Editing a nanobody against a DUF4440 domain-containing protein

The target is a DUF4440 domain-containing protein from Pseudomonadota.

Target sequence: MQVEPIREEILRLERERCRALVARDLQALAGLMDDRLVHVHATGKVDDKAQYLEMVAQHIDFLRVERADMNVRVHGDTAIASGHLEQAIVLRESGEKRLMKAYATQVWIRSEGAWRQCAFQATNT

Starting nanobody: QLQLVESGGGLVQAGGSMRLSCAASRNIDKYVMGWHRQAPGKQRELVAKIDFGGIYYADSVKGRFTISRDNTKNTVYLQMNSLKVEDTAVYYCAAQFVYVPVEYWGQGTQVTVSS

This is the structural model for those sequences.
Amino acid sequence: MQVEPIREEILRLERERCRALVARDLQALAGLMDDRLVHVHATGKVDDKAQYLEMVAQHIDFLRVERADMNVRVHGDTAIASGHLEQAIVLRESGEKRLMKAYATQVWIRSEGAWRQCAFQATNT
Amino acid sequence: QLQLVESGGGLVQAGGSMRLSCAASRNIDKYVMGWHRQAPGKQRELVAKIDFGGIYYADSVKGRFTISRDNTKNTVYLQMNSLKVEDTAVYYCAAQFVYVPVEYWGQGTQVTVSS
């Protein structure tokens, strides 16, 4: 199995995830996520897929989402991606703006020819 | 932008009870709510909180204090029973947003326990 094309595909999917967050494109986000997603926020809150999509829909506006220095390791139908994450956000309920800097590790799994994110965890830096 | 206003403090005799309230200016469903206190000459300490993993109490108040929340009233309570002189402190309500580390604090309410 060729690793470099898979690495490039994971990076493309992560760029699409970042675009979809900023656009609030819930359909695109849901298509990128495995139904058994575990998303751990930097606060330690653990969301499933539906809870994460509710957060995007109702609670946070993403103004900018950027990744840097991404490392992708491929093992069969599993890819582990890690790198810097910077998010400029607005808390919708308060209008308060925040710049979040974190390091994030995420897991992508391939099923039926499609890669979907099944885990994400960020730690503030 | 989230405003927190504590009430219910005052003077109480040792062994007595007191209930503190913290009214929030908006819905608190997505906030970890807690109480902290600061005694004279000491650092502020966490007393109790309700978070996504459950309820936490400091060892010094366990069994005597009860935190609760009423999201329909945007209010958090601290029921303090079997009060001791060492519980004397300014009590602060605190809120942390569940998705990002943003904290809001009230101005505090004085609790004085006399022997």

The site spans several strands, neighbouring loops and part of a helix. Target M55, I60, I89, L91 and M100 supply nonpolar surface, alongside polar and charged residues such as H41, T43, K45, D47, H59, E96 and R98. The nanobody approaches mainly through CDR3, with help from CDR1 and CDR2.

All complexes here are models, and all binding outcomes are computed from them rather than measured. Numbering is sequential along each chain, not by an antibody scheme, and edits always refer to the binder.

1. Here K30F, F52D, V98Y and Y99S are examined, spanning all three CDRs. Binder K30 rests on target H59, F52 on target G44 and K45, and V98 on target K45, while Y99 lies among target H41, K45, M55, H59 and I60. Predicted binding is greatly diminished, and the starting nanobody remains the working design. No reliable pose emerges. Replacing aromatic rings at 52 and 99 with small polar groups probably removes much of the buried surface.

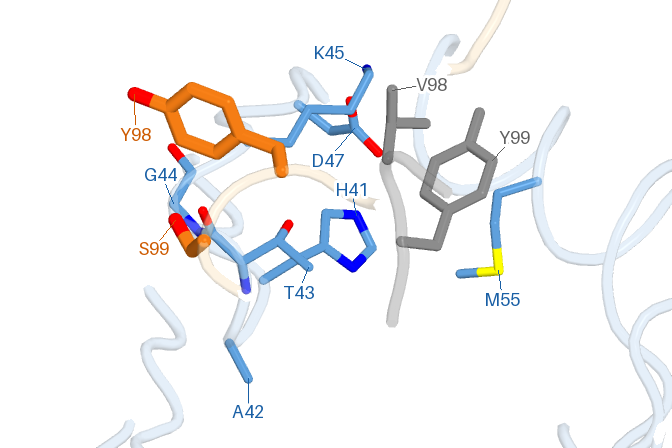
Y99S and V98Y laid onto the earlier pose, with old side chains gray, new ones orange, and target residues including H41, T43, K45 and M55 blue. Each close-up shows one of several predicted models, with close polar atoms joined by dashes; the text counts only contacts that most of the models share.

2. The next candidate carries K30N, F97Y, Y99M and V100Y. Besides the contacts just described for 30 and 99, this involves CDR3 residues F97, against target I60 and L91, and V100, against target I89, L91 and M100. The predicted outcome is a large loss of affinity. The binder cannot be placed with confidence. Tyrosine may be too bulky and polar at 100, and methionine may replace the ring at 99 poorly.

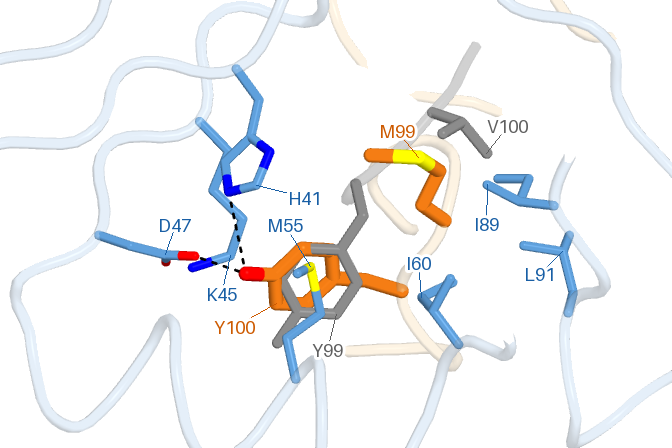
Y99M and V100Y beside target H41, M55, I60, I89 and L91.

3. F52W, V100I and V102I each enlarge a hydrophobic side chain. Binder F52 covers target G44 and K45, V100 meets target I89, L91 and M100, and V102 meets target L91 and R98. With these edits, the binder is predicted to bind more tightly, and this becomes the working design. W52 additionally reaches target T43, I102 keeps the valine's partners, and binder P101 settles against target A42 and T43. I100 only grazes its neighbours. Better coverage around target T43 may explain the gain, though no edit is isolated.

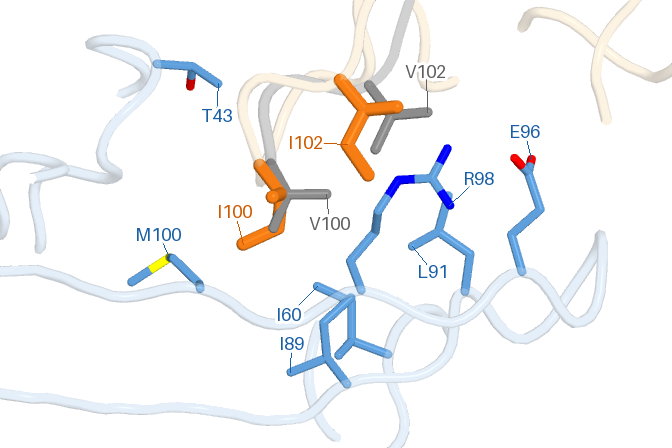
V100I and V102I beside target I60, I89, L91, R98 and M100.

4. Here the edits are R26K, N27D, V98L and I100D. In CDR1, R26 leans on target S94 and N27 brushes target E93. Binder V98 hydrogen-bonds through its backbone to target T43, and I100 lies loosely by target I60, I89 and M100. Modelled binding is sharply diminished, with no dependable pose. A plausible cost is stripping water from a charged aspartate at 100 in such nonpolar surroundings.

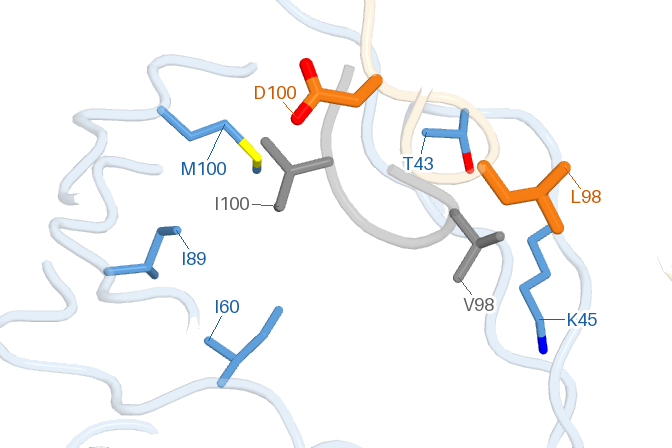
V98L and I100D overlaid on the earlier pose, with target T43, K45, I60 and I89.

5. This candidate makes Q96L and Y99W in CDR3. Binder Q96 skims target T43, while Y99 contacts target H41, K45, M55, H59 and I60. The prediction is a gain of affinity, and both edits enter the working design. W99 gives up target K45, keeps the other partners and hydrogen-bonds to target D47. Its indole offers a broad face for packing and an NH suited to a carboxylate. That is the likelier explanation, since L96 makes no persistent contact here, but the edits are not separated.

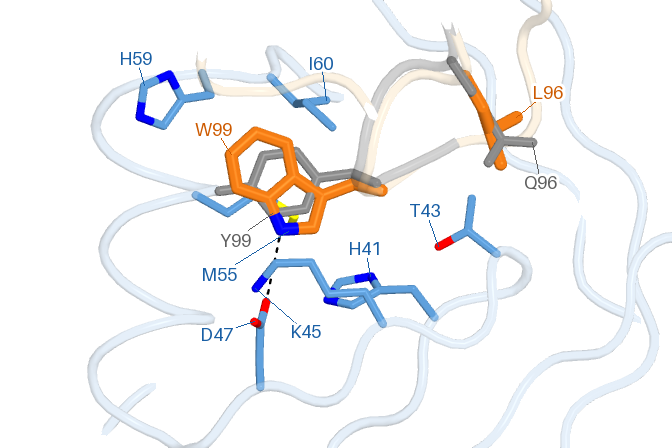
Y99W and Q96L beside target H41, T43, D47, M55, H59 and I60.

6. K30R, V32I, W52F and I102V come next. Binder K30 touches target H59, V32 has no regular partner, W52 covers target T43 through K45, and I102 meets target L91 and R98. With these edits, the modelled binder appears to bind less tightly. Contacts at 30 and 32 are unchanged, but F52 loses target T43 and V102 loses target L91. Shorter reach probably costs more than binder W99 recovers by touching target K45.

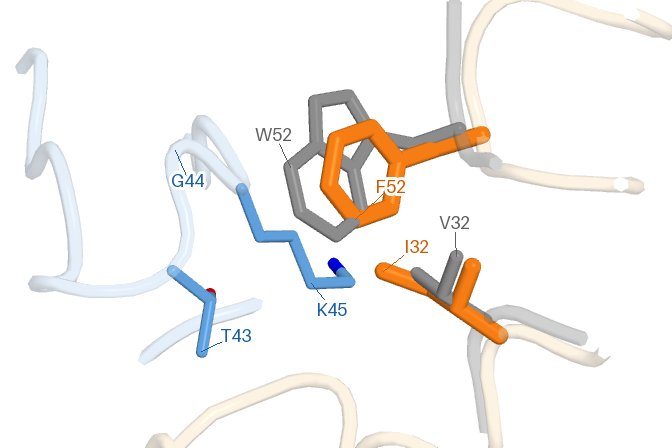
W52F and V32I with target T43, G44 and K45.

7. Here W99I, I100T, I102D and Y104D are examined, all in CDR3. Binder W99 and Y104 hydrogen-bond to target D47 and E96 respectively, I100 touches target I60, and I102 lies on target L91 and R98. Predicted binding is much weakened, and the pose is uncertain. Isoleucine cannot supply the indole's hydrogen bond, and aspartate at 104 would probably repel target E96.

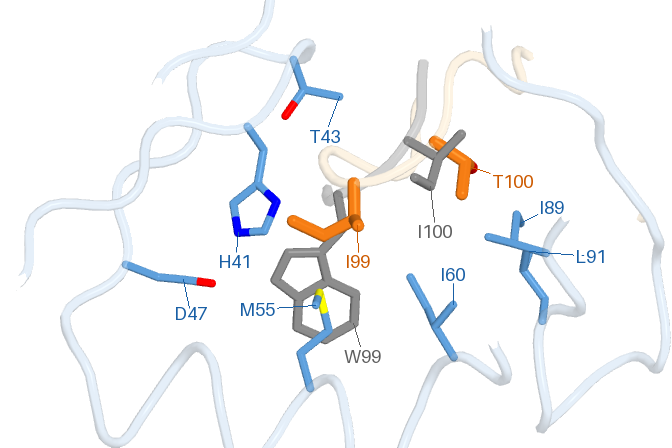
W99I and I100T overlaid on the earlier pose, with target H41, D47, M55, I60 and I89.

8. This candidate combines N27T, K30L and F97N. Binder N27 lightly touches target E93, K30 rests on target H59, and F97 lies against target I60 and L91. The computed outcome is a large loss of affinity. There is no trustworthy pose to inspect, but a small polar amide seems a poor substitute for a phenyl ring against aliphatic side chains.

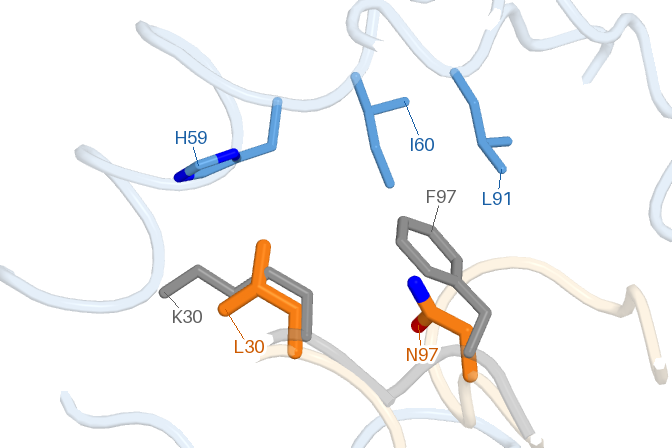
K30L and F97N overlaid on the earlier pose, with target H59, I60 and L91.

9. V98Y and Y104H both alter CDR3. Binder V98 sits against target K45 with its backbone bonded to target T43, and Y104 both leans on and hydrogen-bonds to target E96. With this pair, the binder is expected to bind far less tightly. Its placement is unresolved. A bulky ring at 98 could disturb the close backbone approach, and the shorter histidine might not reach target E96.

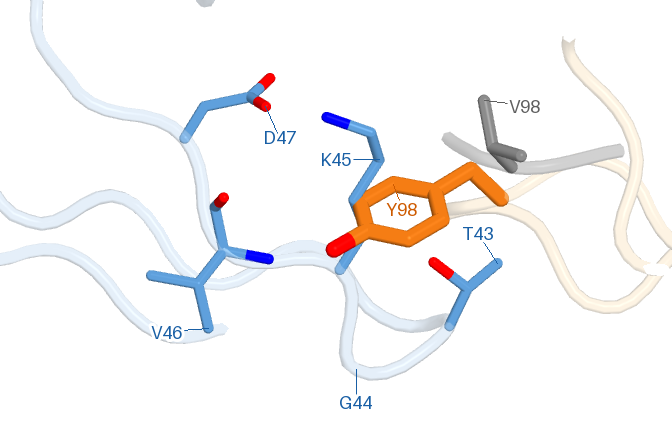
V98Y overlaid on the earlier pose, with target T43 through D47.

10. Here the edits are R26Y, F97P, P101V and I102D. Binder R26 hydrogen-bonds to the backbone of target E93, P101 meets target A42, T43 and N124, and F97 and I102 share target L91. Computed binding is greatly diminished, without a convincing pose. Removing one proline and adding another may reshape CDR3, while target L91 would lose its hydrophobic cover.

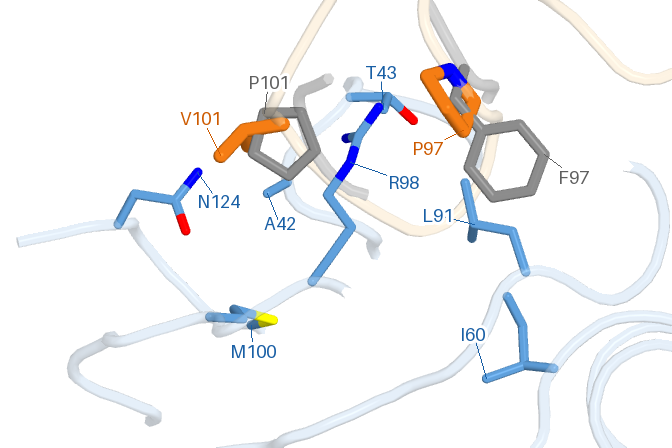
P101V and F97P beside target A42, T43, I60, L91 and N124.

11. W52F and W99Y restore the starting aromatics. Binder W52 spans target T43 through K45, and W99 contacts target H41, M55, H59 and I60 while bonding to target D47. The predicted outcome is a large loss of affinity. F52 no longer reaches target T43, and Y99 gains target K45 but loses target I60 and the D47 bond. Binder I100 picks up target I89. At least one tryptophan seems important, probably for its reach or its hydrogen bond.

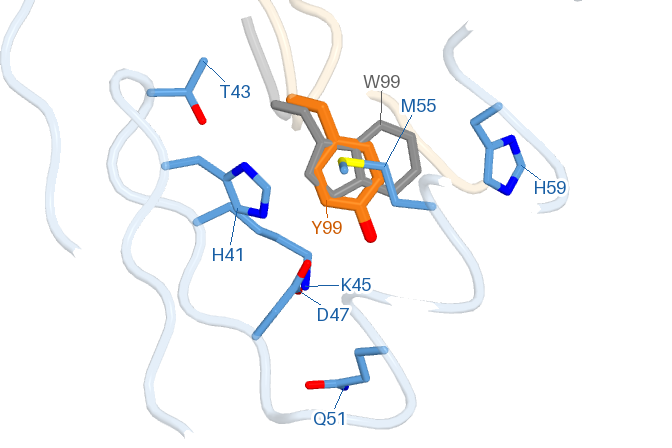
W99Y beside target H41, K45, D47, M55 and H59.

12. R26M, W99H and Y104N each replace a hydrogen-bonding residue, whose respective target partners are the E93 backbone, D47 and E96. With these edits, the binder is predicted to hold far less tightly. No pose is well supported. Histidine and asparagine can still donate hydrogen bonds, so lost reach and packing surface may matter more than polarity.

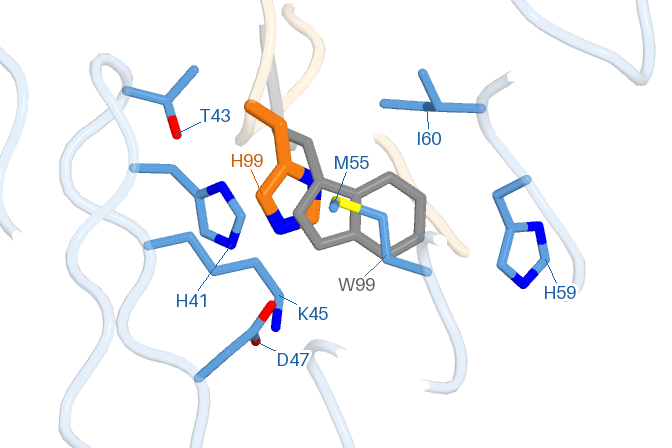
W99H overlaid on the earlier pose, with target H41, D47, M55, H59 and I60.

13. Here R26N, K30H and V32A in CDR1 are examined with G53R in CDR2. Binder R26 bonds to the target E93 backbone and leans on target S94, K30 touches target H59, and V32 and G53 make no lasting contact. Predicted binding is enhanced, and this becomes the working design. N26 only brushes the arginine's partners, H30 stays on target H59, and A32 and R53 have no steady partners. Binder I100 gains target I89, perhaps through a loop adjustment, but the contacts do not really explain the improvement.

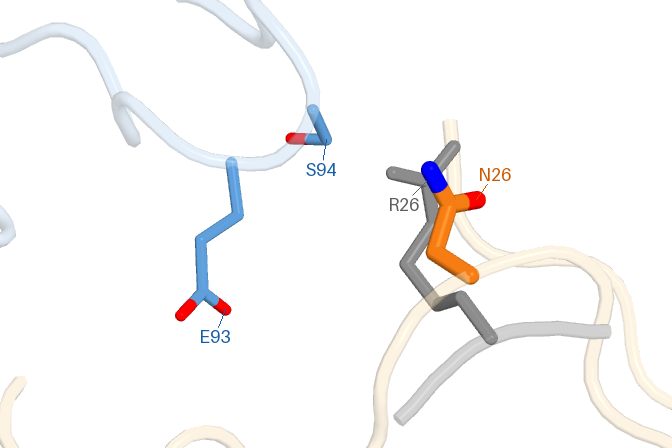
R26N beside target E93 and S94.

14. The next candidate carries I100M and P101D. Binder I100 now contacts target I60, I89 and M100, and P101 sits on target A42, T43 and N124. The prediction is a loss of affinity. The new methionine misses target I60, and the aspartate only skims target T43 and N124. A branched side chain followed by a rigid proline probably fits this surface more closely.

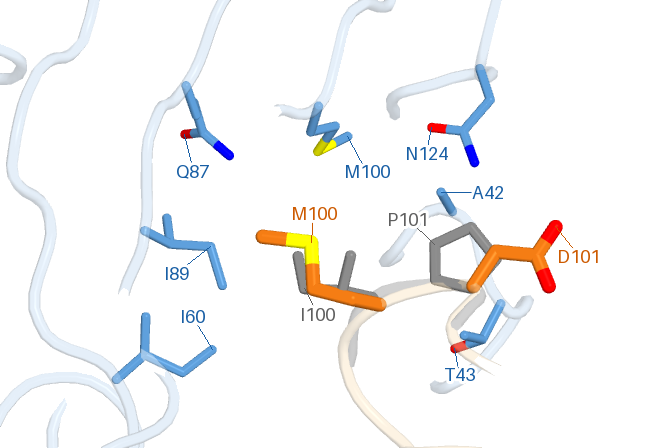
I100M and P101D beside target A42, T43, I60, I89, M100 and N124.

15. N26Q, H30K, W52Y and W99G span all three CDRs. Binder N26 grazes target E93 and S94, H30 touches target H59, W52 covers target T43 through K45, and W99 lies among target H41, D47, M55, H59 and I60. With these edits, the modelled binder appears to bind far less tightly. It has no reliable placement. Glycine removes the whole side chain at 99 and may loosen the loop, which is the likeliest cause.

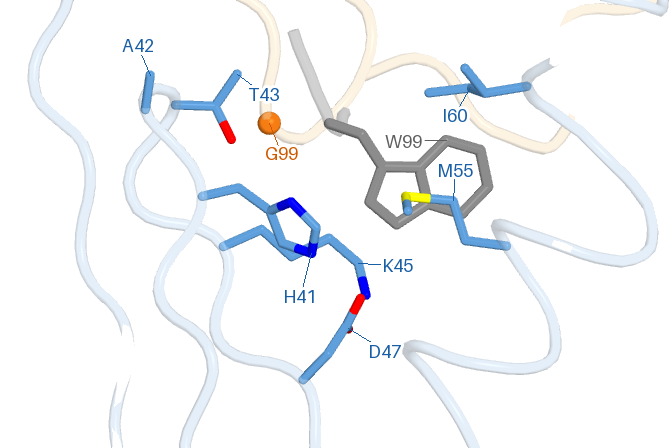
W99G overlaid on the earlier pose, with target H41, D47, M55 and I60.

16. Here the edits are W52F, W99Y and I102T. The tryptophans' partners include target T43 and D47 respectively, and binder I102 rests on target L91 and R98. Predicted binding is greatly diminished. As in candidate 11, the target T43 contact at 52 and the target D47 bond disappear. T102 hydrogen-bonds to target R98 but gives up the isoleucine's packing, and the new bond apparently cannot offset these losses.

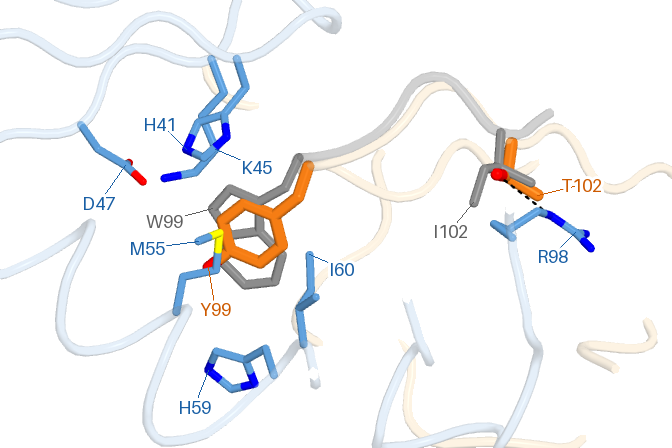
W99Y and I102T beside target H41, K45, D47, M55 and R98.

17. This candidate makes H30R, W52F, L96Q and I102V. Binder H30 touches target H59, W52 and now L96 both touch target T43, and I102 meets target L91 and R98. The computed outcome is a large loss of affinity. R30 adds a hydrogen bond to target H59, but F52 and Q96 let go of target T43, and V102 loses target L91. Since binder W99 is retained, the surrounding packing seems to matter in its own right.

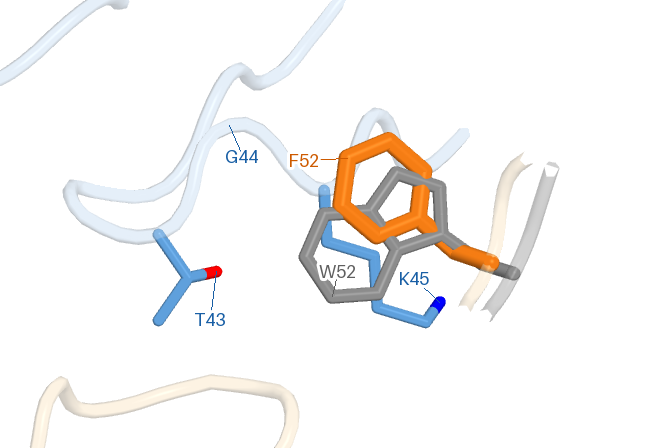
W52F beside target T43, G44 and K45.

18. N26D, L96I, I102F and Y104F are made together. Binder N26 brushes target E93 and S94, L96 touches target T43, I102 meets target L91 and R98, and Y104 bonds to target E96. With these edits, the binder is predicted to bind less tightly. D26 stays peripheral, I96 loses target T43, F102 loses target L91, and binder I100 slips off target I89. F104 still touches target E96 but lacks the bonding hydroxyl. Shape and that hydroxyl probably count for more than hydrophobicity alone.

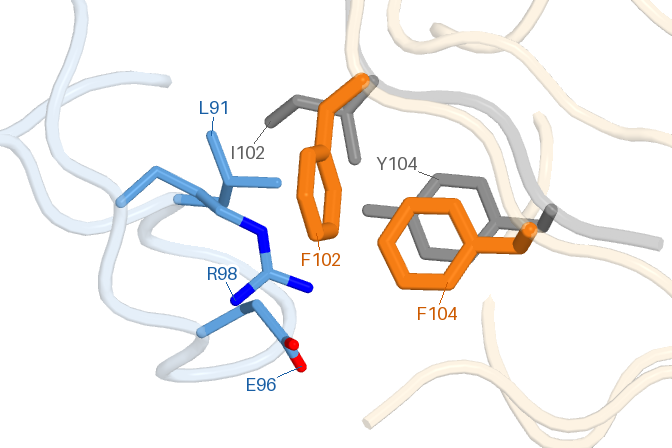
I102F and Y104F beside target L91, E96 and R98.

The best design is candidate 13, predicted to bind far better than the start. It accumulates F52W, V100I and V102I, then Q96L and Y99W, then R26N, K30H, V32A and G53R.

Final sequence: QLQLVESGGGLVQAGGSMRLSCAASNNIDHYAMGWHRQAPGKQRELVAKIDWRGIYYADSVKGRFTISRDNTKNTVYLQMNSLKVEDTAVYYCAALFVWIPIEYWGQGTQVTVSS

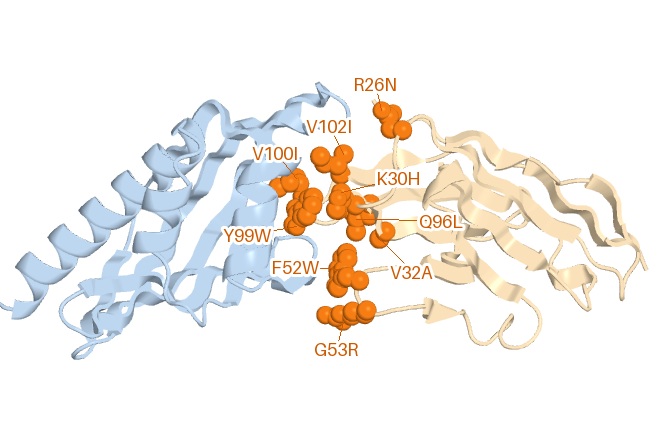
The whole final complex, with the target pale blue, the binder pale orange and side chains that differ from the start as orange spheres.

In this confidently modelled interface, a largely hydrophobic CDR3 does most of the work. The predictions favor tryptophan at binder 99, packed against target H41, M55, H59 and I60 and bonded to target D47, together with tryptophan at 52 across target T43 through K45. They favor binder F97, I100 and I102 over the nonpolar patch of target I60, I89, L91 and M100. Around target T43, they favor leucine at 96, a compact valine at 98 with its backbone hydrogen bond, and proline at 101. At the edges, binder Y104 and the framework's Q1 and L2 engage target E96, and binder H30 rests on target H59, while the hydrogen bond from binder 26 appears dispensable.

The predictions disfavor candidates that shrink the aromatics at 52, 97, 99 or 104, enlarge 98, or put aspartate at 100, 101, 102 or 104. Because every candidate combines edits, these preferences are inferences, best supported for keeping the tryptophans at 52 and 99 together.